The target is a thioesterase superfamily protein from Kineococcus.

Target sequence: MARQRLLLSLRWGDMDAYRHVNNVELLRVLEEARVRAFGIASPDGSAPMLATGMVVAKHTVEYLAPLDYRLAPVAVDLWIGRTGGASFEVGYEVLEPDESAVGELRTYVRATTVCVAYDFATGRPRRLGAEERARLAALAP

Starting minibinder sequence: DRPDPIFQADDVRVELRERGRRATVAVMFPSRRLLEAFARRYGLRPSGRARRVEIAGRTWYRIDVPVRSGGNPPIAVMRYLELIAQARAFLAAQ

The predicted pose of the binder on its target:
Amino acid sequence: MARQRLLLSLRWGDMDAYRHVNNVELLRVLEEARVRAFGIASPDGSAPMLATGMVVAKHTVEYLAPLDYRLAPVAVDLWIGRTGGASFEVGYEVLEPDESAVGELRTYVRATTVCVAYDFATGRPRRLGAEERARLAALAP
Amino acid sequence: DRPDPIFQADDVRVELRERGRRATVAVMFPSRRLLEAFARRYGLRPSGRARRVEIAGRTWYRIDVPVRSGGNPPIAVMRYLELIAQARAFLAAQ
Repeated sequence: MARQRLLLSLRWGDMDAYRHVNNVELLRVLEEARVRAFGIASPDGSAPMLATGMVVAKHTVEYLAPLDYRLAPVAVDLWIGRTGGASFEVGYEVLEPDESAVGELRTYVRATTVCVAYDFATGRPRRLGAEERARLAALAP
Repeated sequence: DRPDPIFQADDVRVELRERGRRATVAVMFPSRRLLEAFARRYGLRPSGRARRVEIAGRTWYRIDVPVRSGGNPPIAVMRYLELIAQARAFLAAQ
């Protein structure tokens, strides 16, 4: 039940005039959501607020309804799913913003990202520390 | 002036609000008594007393915790995440 919600704008810049949100724009939106909600830092080893030093290993995306370009923001809900010894999963839904429980909510996308804790000095995956695991657990459903 | 992000679970809602160089974390419980106990337990210094609010037809009690970040967004997000973890740990212990 626990999740975070952000309101994010779609960017017109790299889209053609044919109005569909493409995979590149979607992945950018998911990345922006992770940064804003979790403080996940760049690969350069900046201190992230959720976990230090991460690489993305995998995205999984399910398109549930068409999402066209629009000026109004979309809502992005996200949460921490499974946590392993060196990895954790971020779950997402991209949906219509909802100010009330009235009417039909439309979910456009359901996605996951697998993040792997990484030691850039050794060039290898590393284990999540106890503090990192506690932060991840606080953001799980 | 819209909070971004918003964390919500069944028994806690936490919102980060940034405006210019100022940031505030709103912490909300369904119970005023528990919210006040939480603030005391963690030495929080809210900018005002706990107050009742309605969000999507649900009643919450809310305090606003100023963030000493000097307008640094990563520091504000860190405080927001810390308060989520503290609130959930506090409520689980009740």

All structures and binding outcomes here are computational predictions, and none has been measured.

Does A56S+V77E tend to improve or spoil binding? The binder's loop residue A56 has no steady partner, while its V77, in helix 2, rests against target M49. The pair is predicted to spoil binding badly, leaving no reliable pose. A charge at a hydrophobic contact is a plausible cause, though neither mutation is tested alone.

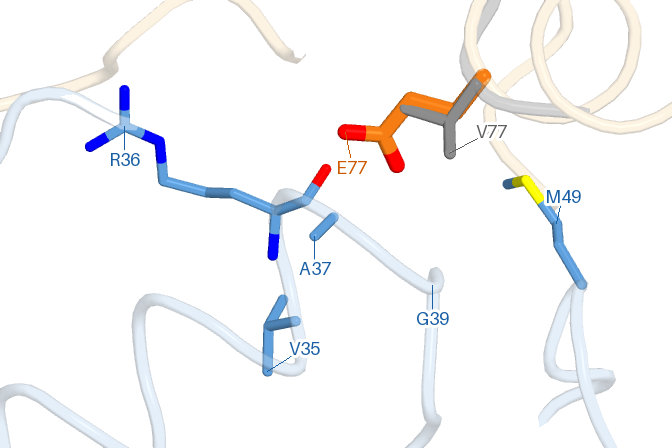
V77E, overlaid on the earlier pose, with the old side chain gray, the new one orange, and target V35, R36, A37, G39 and M49 blue. In every panel, a dashed line is a polar contact in that particular model; a bond that most other predictions lack is treated as absent in the text.

What should we expect from D4E+R88M? Binder D4, in strand 1, forms a salt bridge with target R36, and binder R88, in helix 2, hydrogen-bonds to the backbone of target A138 and A140. Predicted binding is much impaired, and no dependable pose emerges. The likely reason is that methionine cannot make arginine's hydrogen bonds, though the longer glutamate may also fit poorly.

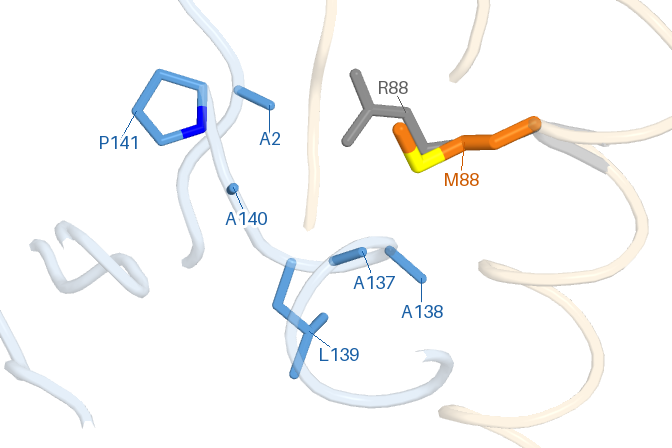
R88M, overlaid on the earlier pose, near target A138, L139 and A140.

Is D10R+A56R predicted to strengthen or weaken binding? Both positions lie in binder loops, and only D10 reaches the target, grazing its M1. The pair is predicted to weaken binding greatly. The pose is uncertain, and such sparse contacts do not explain the loss.

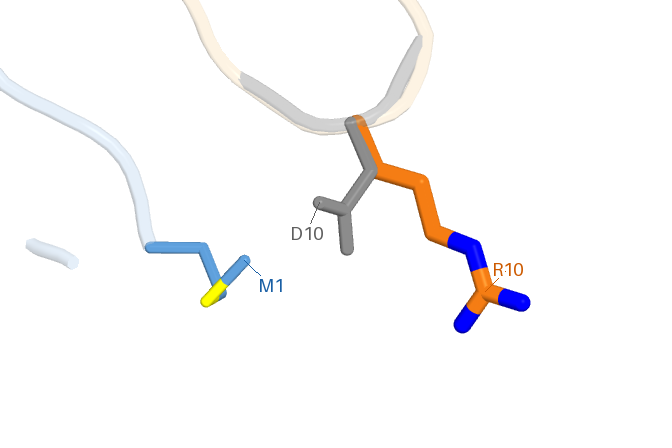
D10R, overlaid on the earlier pose, near target M1.

P74A: keep or toss? Binder P74, in helix 2, just brushes target M49. Keep it: predicted binding improves, and this design becomes the running best. The new alanine only skims target P48, so the benefit may come from alanine suiting a helix better than proline does.

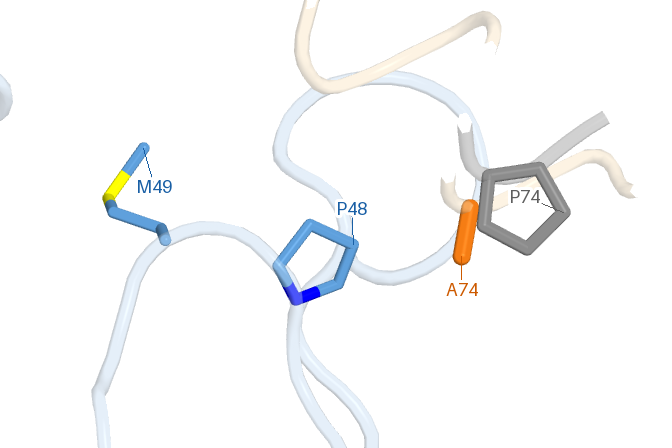
P74A beside target P48 and M49.

Does R2D+F7D push affinity up or down? The binder's loop residue R2 now has no steady partner, while its F7, in strand 1, nestles against target A2, Q4 and L139. Predicted affinity goes far down, with no trustworthy pose. Replacing a well-packed aromatic ring with a small, charged group is the likelier cause.

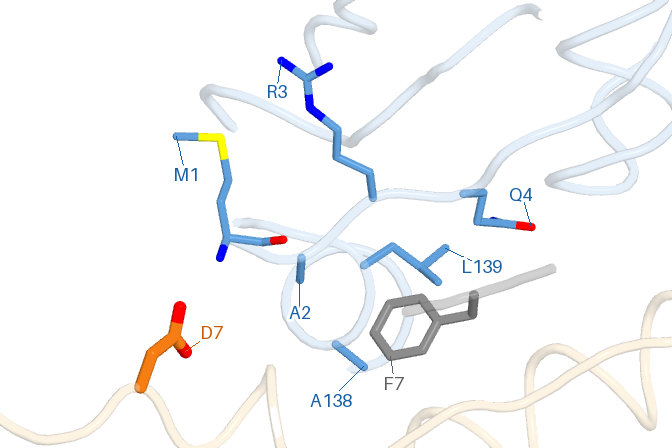
F7D, overlaid on the earlier pose, near target A2, Q4 and L139.

Would D4Q+R88I improve or spoil binding? In the running best, binder D4 only grazes target L6, while binder R88 still bonds to the backbone of target A138 and A140. The pair is expected to spoil binding. The glutamine brushes target R5 and L6, and the isoleucine leans on target A138, probably a poor exchange for the lost hydrogen bonds.

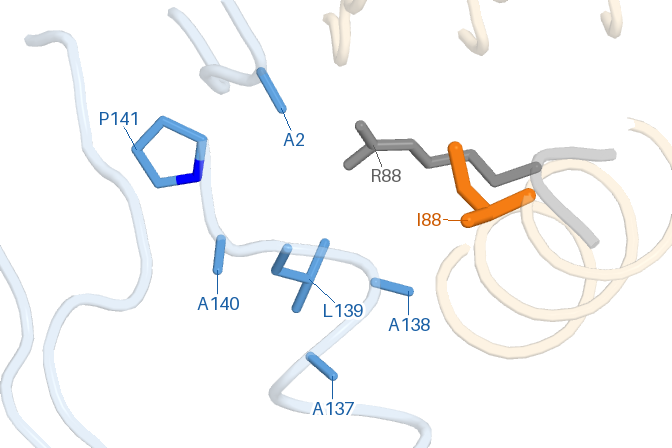
R88I beside target A138, L139 and A140.

How should A9G+R88D compare with the running best? The binder's loop residue A9 sits against target A2, and its R88 bonds to the target backbone at A138 and A140. Modelled binding is far poorer, and the pose is unresolved. Aspartate cannot donate hydrogen bonds to backbone carbonyls and may repel them, while glycine gives up a packing methyl group.

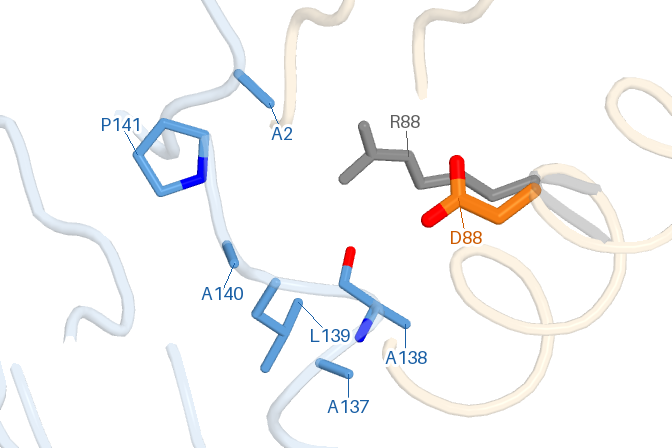
R88D, overlaid on the earlier pose, near target A138, L139 and A140.

Does Y80W+L81M strengthen or weaken binding? In binder helix 2, Y80 lies against target Q4 and hydrogen-bonds to it, while binder L81 meets target F38 and L139. The prediction is much weaker binding, without a reliable pose. Tryptophan adds bulk and lacks tyrosine's hydroxyl, and methionine is more flexible than leucine, so either could upset the fit.

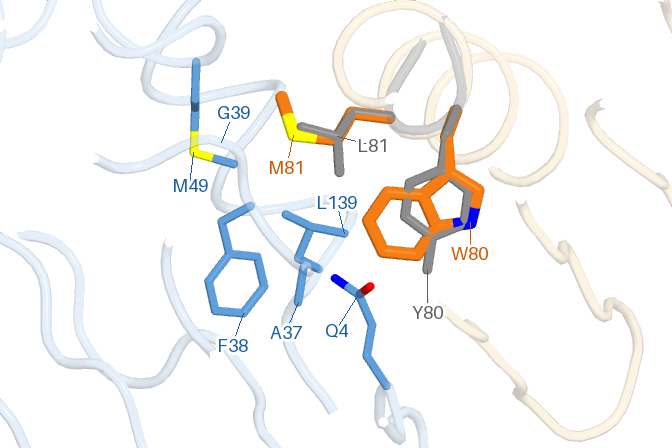
Y80W+L81M, overlaid on the earlier pose, near target Q4, F38 and L139.

Keep or toss I6Q? Binder I6, in strand 1, shares a backbone hydrogen bond with target R5. Toss it: computed binding worsens sharply, and no convincing pose remains. Glutamine has the same backbone groups, so isoleucine's branched, nonpolar side chain may help hold the strand in shape for pairing.

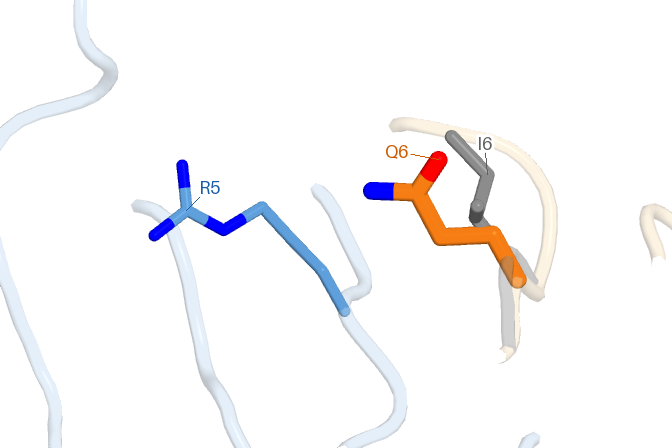
I6Q, overlaid on the earlier pose, near target R5.

Which way does R2T+M78I move affinity? Binder R2 lacks a steady partner, and binder M78, in helix 2, rests on target P48. Predicted affinity goes down. The threonine grazes target L7 and binder D4 settles against target L6, but the isoleucine holds no lasting contact. Losing methionine's reach may outweigh those gains.

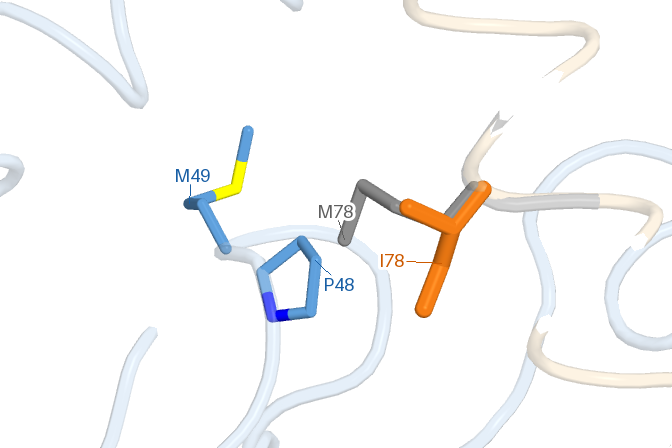
M78I near target P48 and M49.

Does A85L tend to help or harm binding? Binder A85, in helix 2, makes only light contact with target A138. The mutation is predicted to harm binding severely, and the design has no dependable pose. There may be too little room beside the target helix for a side chain as large as leucine's.

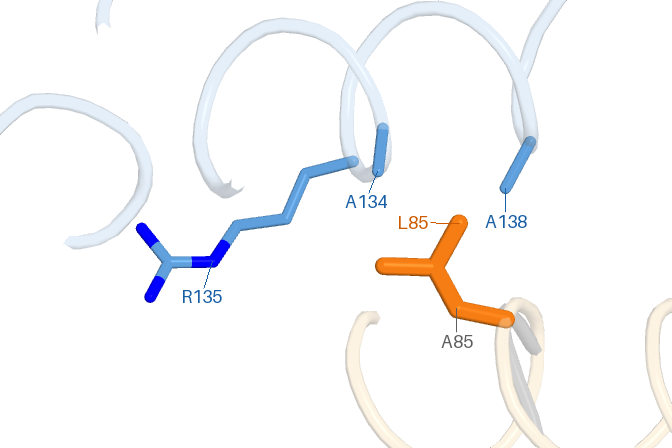
A85L, overlaid on the earlier pose, near target A134, R135 and A138.

What is the expected outcome of F7W? Binder F7, in strand 1, fits against target A2, Q4 and L139. Binding is expected to be far worse than in the running best. Tryptophan keeps target A2 and Q4 but loses L139, suggesting that the larger ring cannot sit as phenylalanine does.

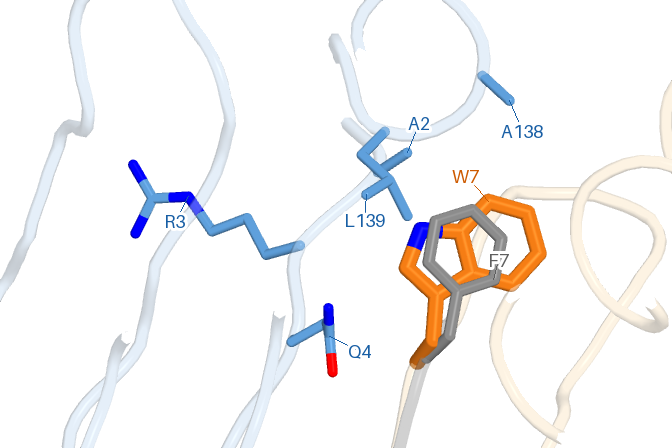
F7W near target A2, Q4 and L139.

Is P5L+L81I predicted to strengthen or weaken binding? Binder P5, in strand 1, lies against target L6, and binder L81 against target F38 and L139. The pair is predicted to strengthen binding, and both mutations join P74A in the running best. Binder L5 keeps target L6 and adds R36 and A37, binder I81 meets target F38 and R135, and binder I84 gains target A138. Leucine probably suits a strand better than proline and covers more surface, but the two mutations' effects cannot be separated.

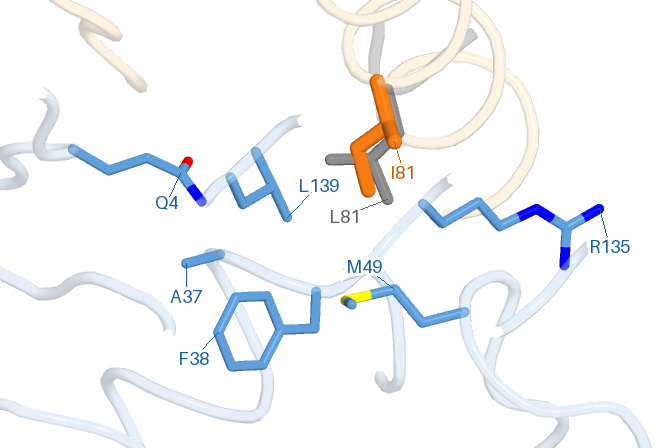
L81I near target F38, R135 and L139.

P73I+V77A: keep or toss? In binder helix 2, P73 has no steady partner, and V77 now rests on target F38. Toss it: predicted binding worsens greatly. The isoleucine finds no partner either, while the alanine meets target M49 instead of F38. Alanine may be too small here, though an effect of P73I cannot be excluded.

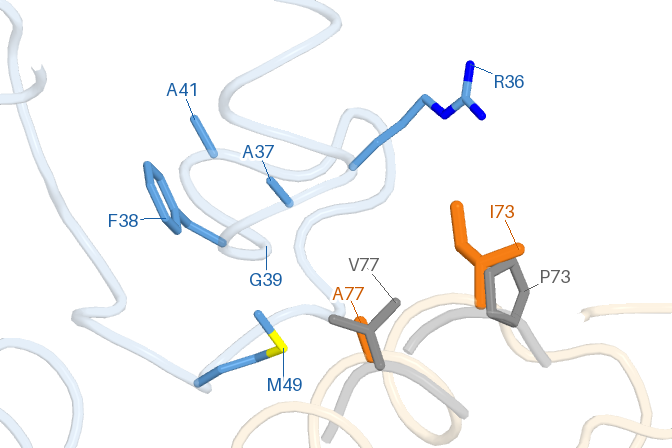
P73I+V77A near target A37, F38 and M49.

Does P30R+V77L push affinity up or down? Binder P30 sits in a loop with no lasting target contact, and binder V77 touches target F38. Modelled affinity goes up, and both mutations enter the running best. The arginine makes no steady contact, while the leucine spans target A37 and F38. Fuller hydrophobic packing is a reasonable explanation, although V77L is not tested alone.

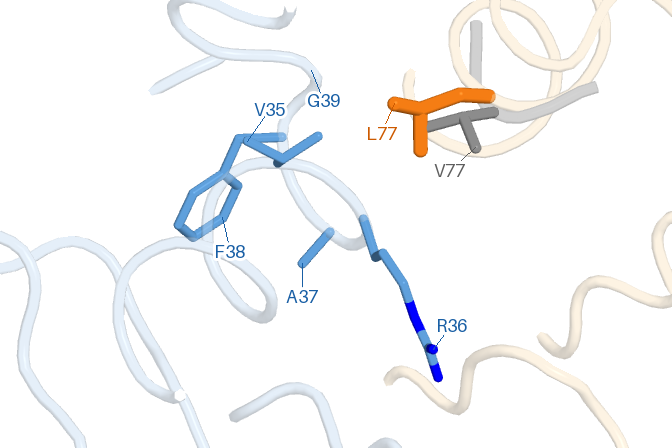
V77L beside target A37 and F38.

Would Q8I+D10L improve or spoil binding? Binder Q8, in strand 1, shares a backbone hydrogen bond with target R3, and binder D10 brushes target M1. Neither, it seems: predicted affinity is about the same, so the running best stands. The isoleucine preserves the backbone bond and the leucine loses the faint contact, suggesting that neither original side chain is essential.

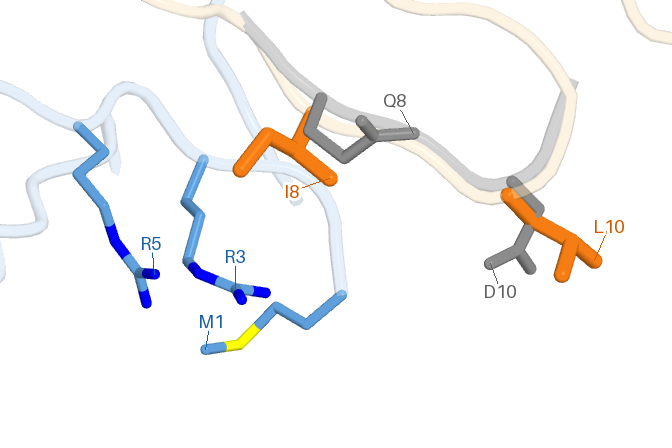
Q8I+D10L near target M1, R3 and R5.

The best design overall carries P5L+P30R+P74A+V77L+L81I. It is predicted to bind far better than the start, and its interface is modelled with confidence.

Final sequence: DRPDLIFQADDVRVELRERGRRATVAVMFRSRRLLEAFARRYGLRPSGRARRVEIAGRTWYRIDVPVRSGGNPAIALMRYIELIAQARAFLAAQ

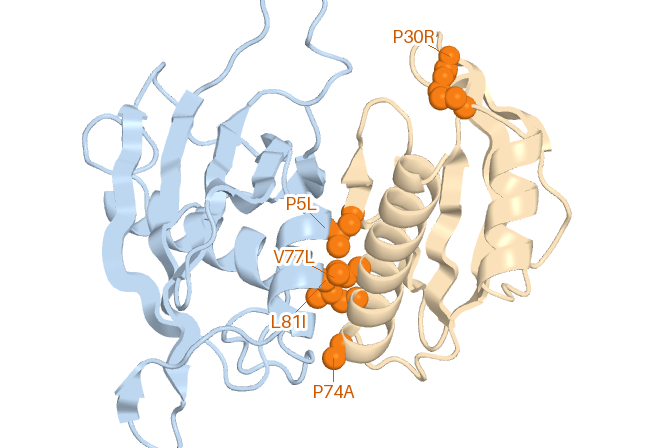
The whole final complex, with the target pale blue, the binder pale orange and side chains that differ from the start as orange spheres.

The predictions favor a binder that holds this target with a strand and a helix. In the strand, binder positions 6 and 8 pair with the backbone of target R5 and R3. Position 6 prefers isoleucine to glutamine, while position 8 appears to accept either. Binder position 7 wants phenylalanine against target A2, Q4 and L139, and leucine at binder position 5 seems to suit target L6, R36 and A37.

In the binder's helix, the favored residues are alanine at 74 and sizeable nonpolar side chains at 77, 78, 81 and 84, which cover target A37, F38, R135, A138 and L139. Binder Y80 adds a hydrogen bond to target Q4, and binder R88 bonds to the backbone of target A138 and A140.

The predictions argue against aspartate or tryptophan at binder position 7, glutamine at 6 and leucine at 85. Less certainly, because the evidence comes from paired mutations, they discourage a charged or tiny residue at 77, a shorter one at 78, and replacing Y80 or R88.